# Minibinder variants against threonylcarbamoyl-AMP synthase

The target was bacterial threonylcarbamoyl-AMP synthase.

Target sequence: MILGGGILAYPTESVFGLGCDPLNPQAVFRLLRLKQRPVSKGLILIASDFNQLQPFIDQLPSQQLEPVIQSWPGPHTWVLPAAPTLPFWLRGDHSGIAVRVTNHPLAAALCRASGRPLVSTSANRSNHPPARNALQVRLCCGGEIDMILHGATQGLAQPTSIRDALTGIILRS

Starting binder sequence: MREFKPFLFQLNGGQVLALVDEDGLIRFLFLIKGGKDERIKVLKDPKNASEASRQKIAEELAEKYKLTNVKPVPIDD

This is the structural model for those sequences.
């Protein structure tokens, strides 16, 4: 399914996301093309638990890691140091990678079923509001994705927060 | 492009994720155990679109895999 290079839409904490296998460059570039997103901006990975993220991140001091772990599972995205081997299509031009251990039960189950993190980006076209239900996904993106999974978001009014783990700086609130 | 309604069942030691298509058939069934997942082959069932059919399939899975406390996770109505 996902490991076959498909793009799927699924509910997350606040909006529907578009996701794919982060290790399949053809799927990732299809998604970037759909979003009109430059590869230089990097992408967010969601996971079912921190162990899934470990291959994608580099080490950081325990003092800086502890608040990250304590926030998860939850609607909190952190920028962590990227593994030296992290593919350029995930990292973009950054030294870090944005990651989250999701508490949305369906999104987490998808990560467990695939056995690895998923790329996650809002289900919208450039400069349009993200979809909050399956109908809006179908209208926005239905001709360019492979699957829509029905389900409710968790009602979070705003996209997840983003913080830098090394500096503590809030990059998106 | 295909649309699915997911059903998520809680188990002792794991989860089952079932993806049901527009015809009411389970097209994908994943048994998820403690961070490792085993794909279960698509079941051959008559076309059924009802909630009762999905519940029956969940009950049959519970018997087949000796599961307890199997309940469908609510999805959008």
């Amino acid at each position: 399914m996902i490991l076959g290079g498909g793009i799927l839409a699924y509910p997350t904490e606040s909006v529907f996301g578009l996701g794919c296998d982060p290790l399949n460059p053809q799927a990732v570039f299809r998604l970037l093309r759909l979003k009109q997103r430059p590869v230089s901006k990097g992408l967010i990975l969601i996971a079912s638990d921190f162990n899934q993220l470990q291959p994608f991140i580099d080490q950081l001091p325990s003092q800086q890691l502890e608040p990250v772990i304590q926030s998860w599972p939850g609607p909190h995205t952190w920028v962590l140091p990227a593994a030296p081997t992290l593919p350029f299509w995930l990292r973009g031009d950054h030294s870090g990678i944005a990651v989250r251990v999701t508490n949305h039960p369906l999104a987490a189950a998808l990560c467990r079923a695939s056995g690895r993190p998923l790329v996650s980006t809002s289900a919208n076209r450039s400069n349009h509001p993200p979809a909050r239900n399956a109908l809006q996904v179908r209208l926005c993106c239905g001709g360019e994705i492979d699957m829509i999974l029905h389900g409710a978001t968790q009602g979070l009014a705003q996209p997840t927060s983003i913080r830098d783990a090394l500096t503590g700086i809030i990059l998106r609130s | 492009m295909r649309e699915f309604k997911p059903f998520l069942f809680q188990l002792n030691g794991g989860q089952v994720l079932a993806l049901v298509d527009e015809d009411g058939l389970i097209r994908f069934l994943f048994l998820i155990k403690g961070g490792k997942d085993e794909r279960i082959k698509v079941l051959k069932d008559p076309k059924n679109a009802s909630e009762a059919s999905r519940q029956k399939i969940a009950e049959e899975l519970a018997e087949k895999y000796k599961l307890t406390n199997v309940k469908p996770v609510p999805i959008d109505d």

All structures and binding effects here were computed rather than measured, so experiments might show something different.

## 1. F4S+F30H

Predicted binding was weaker with F4S+F30H than with the starting design, which remained the running best. In the binder's first strand, F4 had rested against target M147 and L149 and formed backbone hydrogen bonds with I148 and H150. Binder F30, in the third strand, had contacted target A113. Both mutations put polar groups at hydrophobic contacts, a plausible cost, but the variant could not be placed reliably on the target.

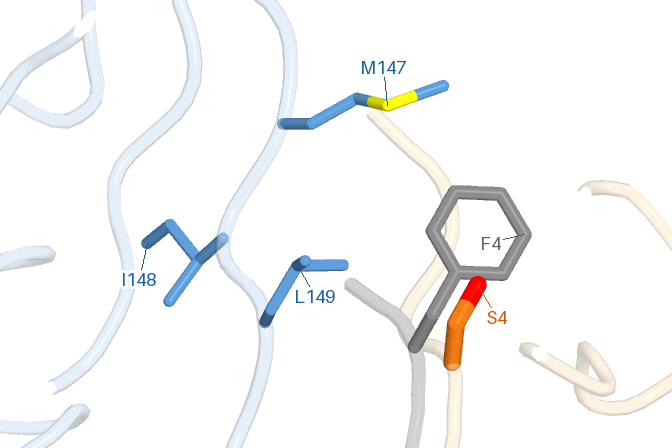
F4S near target M147, I148 and L149, with the variant laid onto the earlier pose (old side chain gray, new one orange, target residues blue). Only one of the repeated predictions is pictured each time, with dashes for its possible hydrogen bonds; some don't hold up in repeat predictions, and the text doesn't count them.

## 2. F4S

F4S alone also weakened predicted binding and was not kept. The change at binder position 4 was therefore harmful even with F30 intact. The bound arrangement was uncertain, but serine can make the same backbone bonds as phenylalanine, so the likely loss was the ring's packing against target M147 and L149.

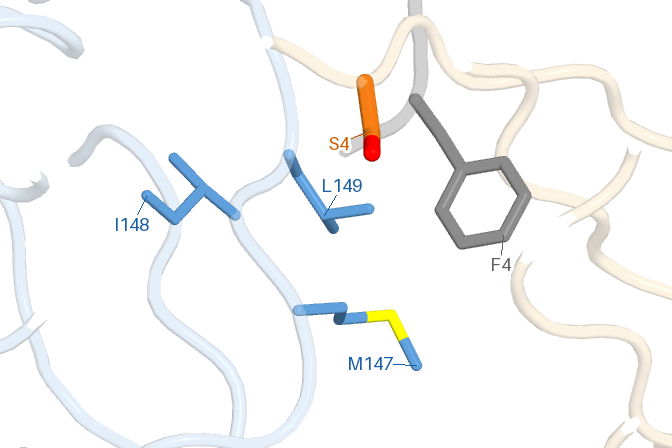
F4S shown with target M147, I148 and L149.

## 3. L17Y+D76Q

L17Y+D76Q gave weaker predicted binding than the running best. Binder L17, in the second strand, had only grazed target L106, A109 and L110, while D76 in the binder's C-terminal loop had contacted target A152. A bulky tyrosine with a polar tip may have suited that hydrophobic helix face poorly. Without a dependable structure or separate variants, neither mutation could be blamed.

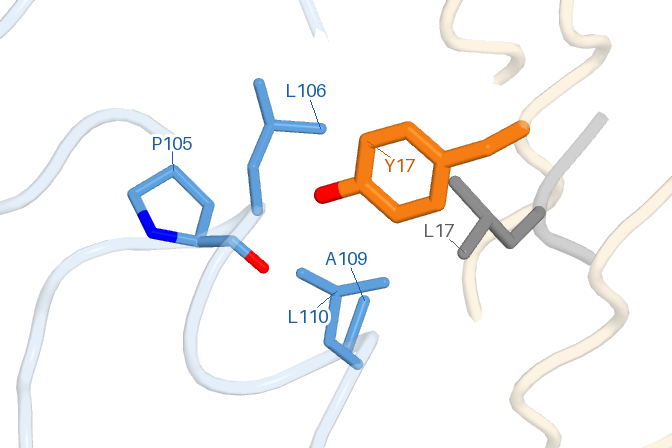
L17Y beside target P105, L106, A109 and L110.

## 4. M1F+F4M

The M1F+F4M variant was predicted to bind more weakly and was dropped. At the binder's N-terminus, M1 had lain against target G142, I145, D146 and I148. Both positions stayed hydrophobic, so shape may have mattered: a rigid ring replaced a flexible chain at position 1, and the reverse happened at position 4. The modelled complex was too uncertain to confirm this.

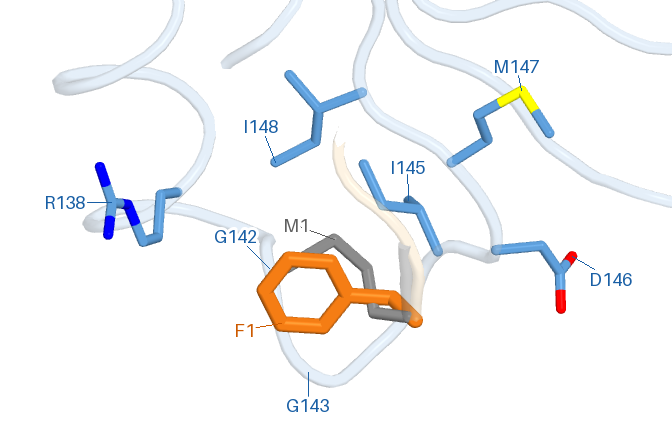
M1F among target R138, G142, I145, D146 and I148.

## 5. P6I+D37Y

With P6I+D37Y, predicted binding was weaker, and the running best stood. P6, in the binder's first strand, had sat against target L106 and H150, whereas D37, in its fourth strand, had no consistent partner. Branched isoleucine may have fitted less well than the compact proline ring, although no trustworthy placement emerged and D37Y could also have contributed.

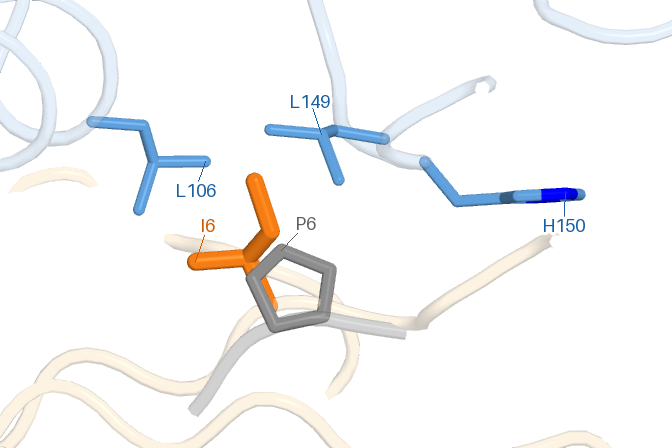
P6I next to target L106, L149 and H150.

## 6. E3K+P6L+L8R

E3K+P6L+L8R, all in the binder's first strand, weakened predicted binding and was set aside. Binder E3 had formed a salt bridge with target R138 and a hydrogen bond with H150, and binder L8 had covered target P105 and A109. Lysine reversed the charge facing R138, leucine added bulk at position 6, and arginine brought charge to a nonpolar patch. Any of these could have hurt, and the new contacts could not be determined.

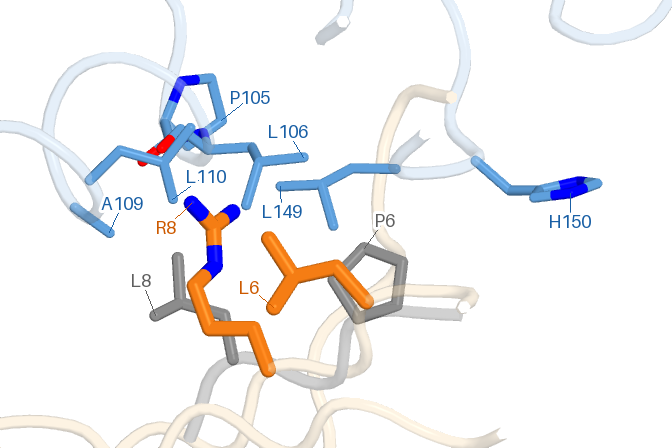
P6L and L8R laid onto the earlier pose, near target P105, L106, A109 and H150.

## 7. E3Y+F4V

Weaker predicted binding followed E3Y+F4V, leaving the starting design as the running best. Tyrosine lacked the charge to form a salt bridge with target R138, and valine offered less surface than phenylalanine to target M147 and L149. These explanations rested on chemistry alone, because the variant's position on the target was unclear.

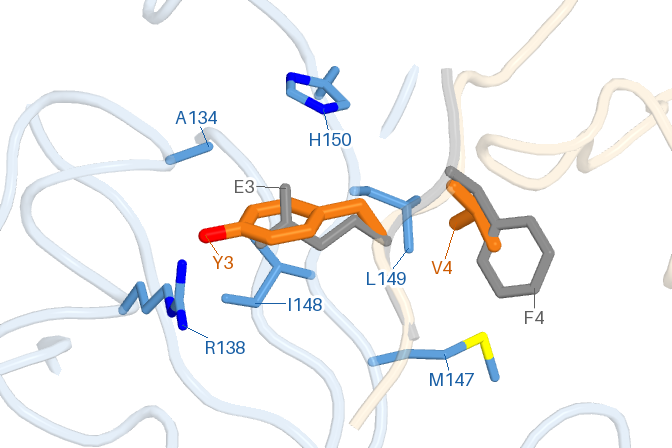
E3Y and F4V with target R138, M147, I148, L149 and H150.

## 8. F28Y

F28Y, in the binder's third strand, made predicted binding much stronger, and the variant became the running best. Neither residue touched the target consistently, so local contacts did not explain the effect of the added hydroxyl.

Elsewhere, the binder's C-terminal loop engaged: V73 met target P105, I75 formed a backbone hydrogen bond with target A152, and D77 settled against that same alanine. Binder K5 and F30 lost their contacts with target H150 and A113, respectively. The benefit may have come indirectly, through a shift in how the binder sat.

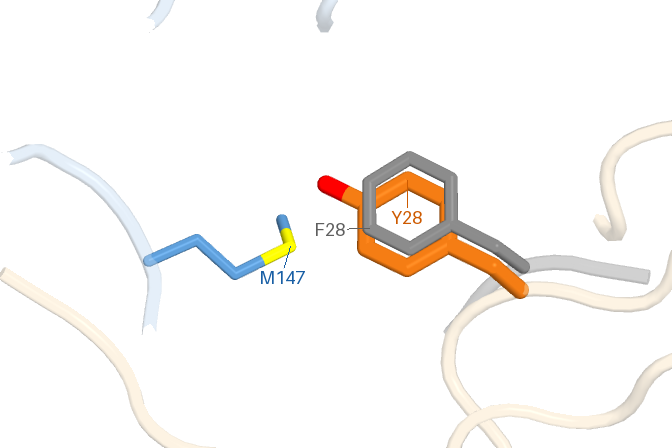
F28Y shown with target M147.

## 9. D37S+D76H

Predicted binding became much stronger with D37S+D76H, and both mutations were carried forward alongside F28Y. Where binder D37 had lacked a steady partner, S37 lay against target A113 and hydrogen-bonded to its backbone. Binder D76 had only brushed target G151 and A152, while H76 rested against target H150.

Binder P6 and F30 also gained contacts with target L149 and I2, respectively, and binder D77 loosened from target A152. Trading charged carboxylates for a small hydroxyl and a ring probably eased close packing, but the credit could not be divided between the mutations.

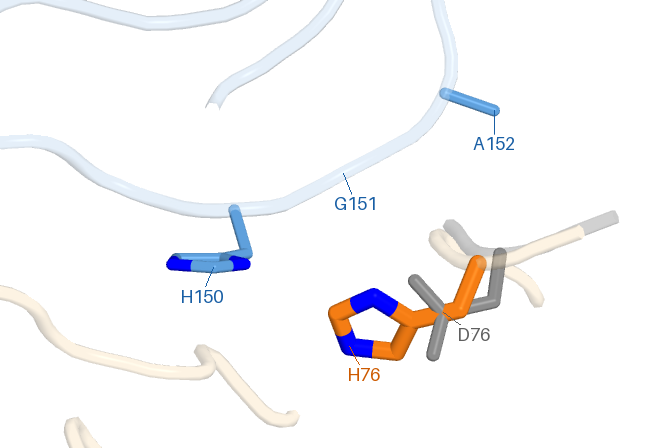
D76H beside target H150, G151 and A152.

## 10. L17W+D77Y

L17W+D77Y left predicted binding much weaker than that of the running best and was rejected. Binder L17 had skimmed the target helix, whereas W17 pressed against target I2, A109, L110, A113 and L149. At the binder's C-terminus, Y77 reached target H150.

Meanwhile, binder P6 lost target L149, binder I32 lost target A113, and the backbone bond to target A152 passed from binder I75 to H76. The large rings may have made their contacts at the expense of the surrounding fit.

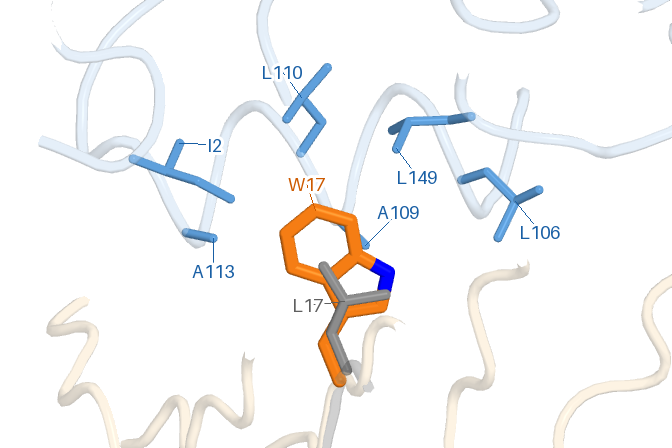
L17W among target I2, L106, A109, L110, A113 and L149.

## 11. Y28F+K33R+R54V

Y28F+K33R+R54V strengthened predicted binding and became the running best, with S37 and H76 retained. Binder Y28 had by then come to rest against target M147, which the restored phenylalanine touched only lightly. Binder positions 33, in the third strand, and 54, in the helix, had no lasting target contact before or after.

Binder L17 gained packing against target A109, and binder P6 lost target L149. These shifts did not clearly explain the gain, and no mutation was isolated. Tyrosine at position 28 was evidently dispensable in this combination.

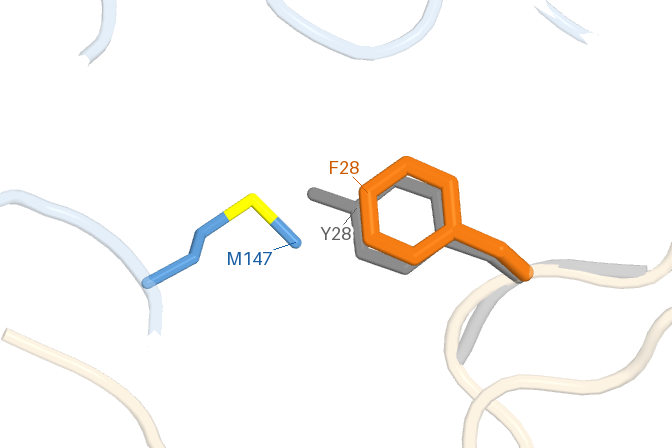
Y28F shown with target M147.

## 12. F4W+P6Y

The F4W+P6Y variant was predicted to bind much more weakly and was discarded. Binder W4 kept the backbone bonds and the contact with target M147 but lost L149. Binder Y6 kept target L106 while exchanging H150 for L149. In the binder's C-terminal loop, I75 came away from target L106 and H76 from target H150, suggesting that extra bulk on the first strand displaced the loop.

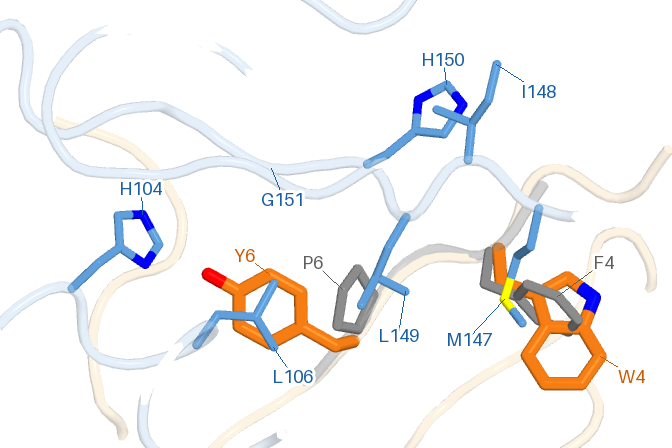
F4W and P6Y near target L106, M147, I148, L149 and H150.

## 13. I32D

I32D left predicted binding about the same and was not adopted. In the binder's third strand, I32 had contacted target R112 and A113, while D32 contacted only R112, without a salt bridge. Binder S37 also lost its hydrogen bond to target A113. Either those interactions contributed little, or general attraction between the aspartate and arginine offset their loss.

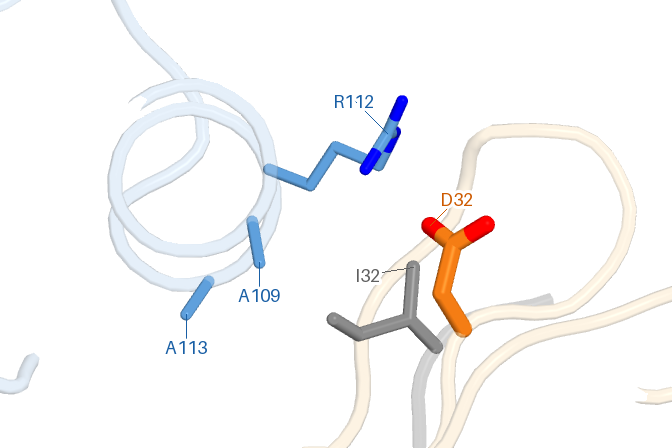
I32D beside target A109, R112 and A113.

## 14. E3R+D77N

Predicted binding was essentially unchanged by E3R+D77N, so the running best stayed. Binder position 3 lost its salt bridge to target R138 and its hydrogen bond to H150. The new arginine lay against target I148 and R138, despite the like charge. Binder M1 gained target R138 and lost D146, while binder N77, like D77, only grazed target A152. The salt bridge appeared inessential, perhaps because new packing compensated.

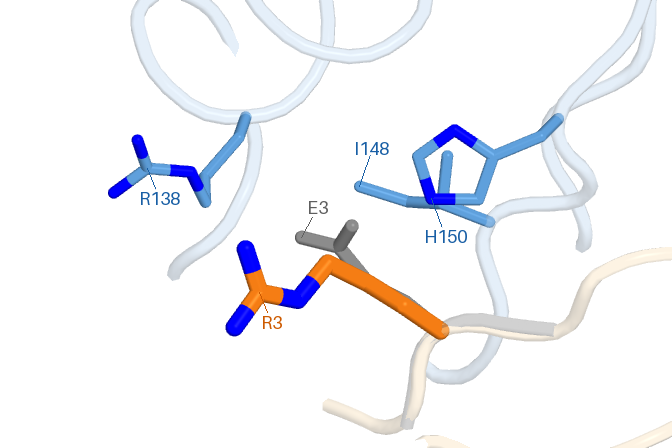
E3R with target R138, I148 and H150.

## 15. D77I

D77I made no appreciable difference to predicted binding and was not kept. Isoleucine turned a glancing contact with target A152 into closer packing. At the binder's last residue, which was probably mobile and exposed, such a contact may have been worth little.

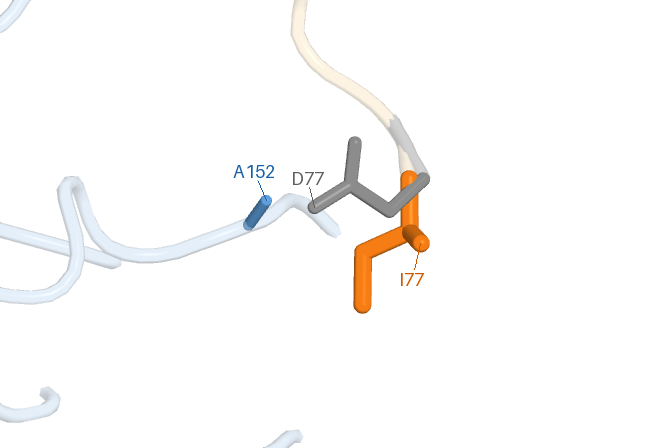
D77I next to target A152.

## The overall best design

Variant 11 was the overall best, with much stronger predicted binding than the start and a confidently modelled interface. It differed from the start by K33R+D37S+R54V+D76H, position 28 having returned to phenylalanine.

Final binder sequence: MREFKPFLFQLNGGQVLALVDEDGLIRFLFLIRGGKSERIKVLKDPKNASEASVQKIAEELAEKYKLTNVKPVPIHD

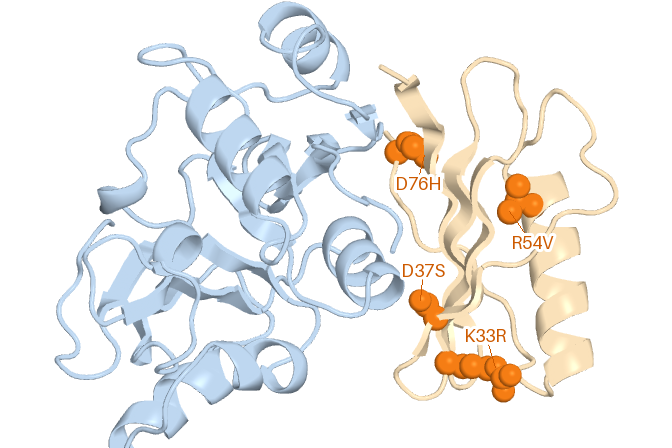
The final complex, with the target pale blue, the binder pale orange and side chains that differ from the start as orange spheres.

## What the target wanted from a binder

The predictions favored a first strand paired with the target backbone, through binder R2 and F4 and target D146, I148 and H150. Hydrophobic side chains surrounded this pairing: binder M1 near target I145, F4 on target M147 and L149, P6 on target L106, L8 on target P105 and A109, and L19 on target L149.

At the edges, the favored design had binder Q15 hydrogen-bonded to target R112, F30 and a small polar S37 against target A113, and a loop held by binder V73, I75 and the H76 ring. Binder positions 3, 32 and 77 tolerated some changes of charge without benefit.

The predictions argued for keeping phenylalanine at binder position 4, compact proline at 6 and medium-sized leucine at 17. Every variant that altered them had weaker predicted binding, although only F4S was tested alone. The changes to avoid were a small polar residue at position 4 and larger aromatic rings at 4, 6 or 17, even where those rings touched more of the target.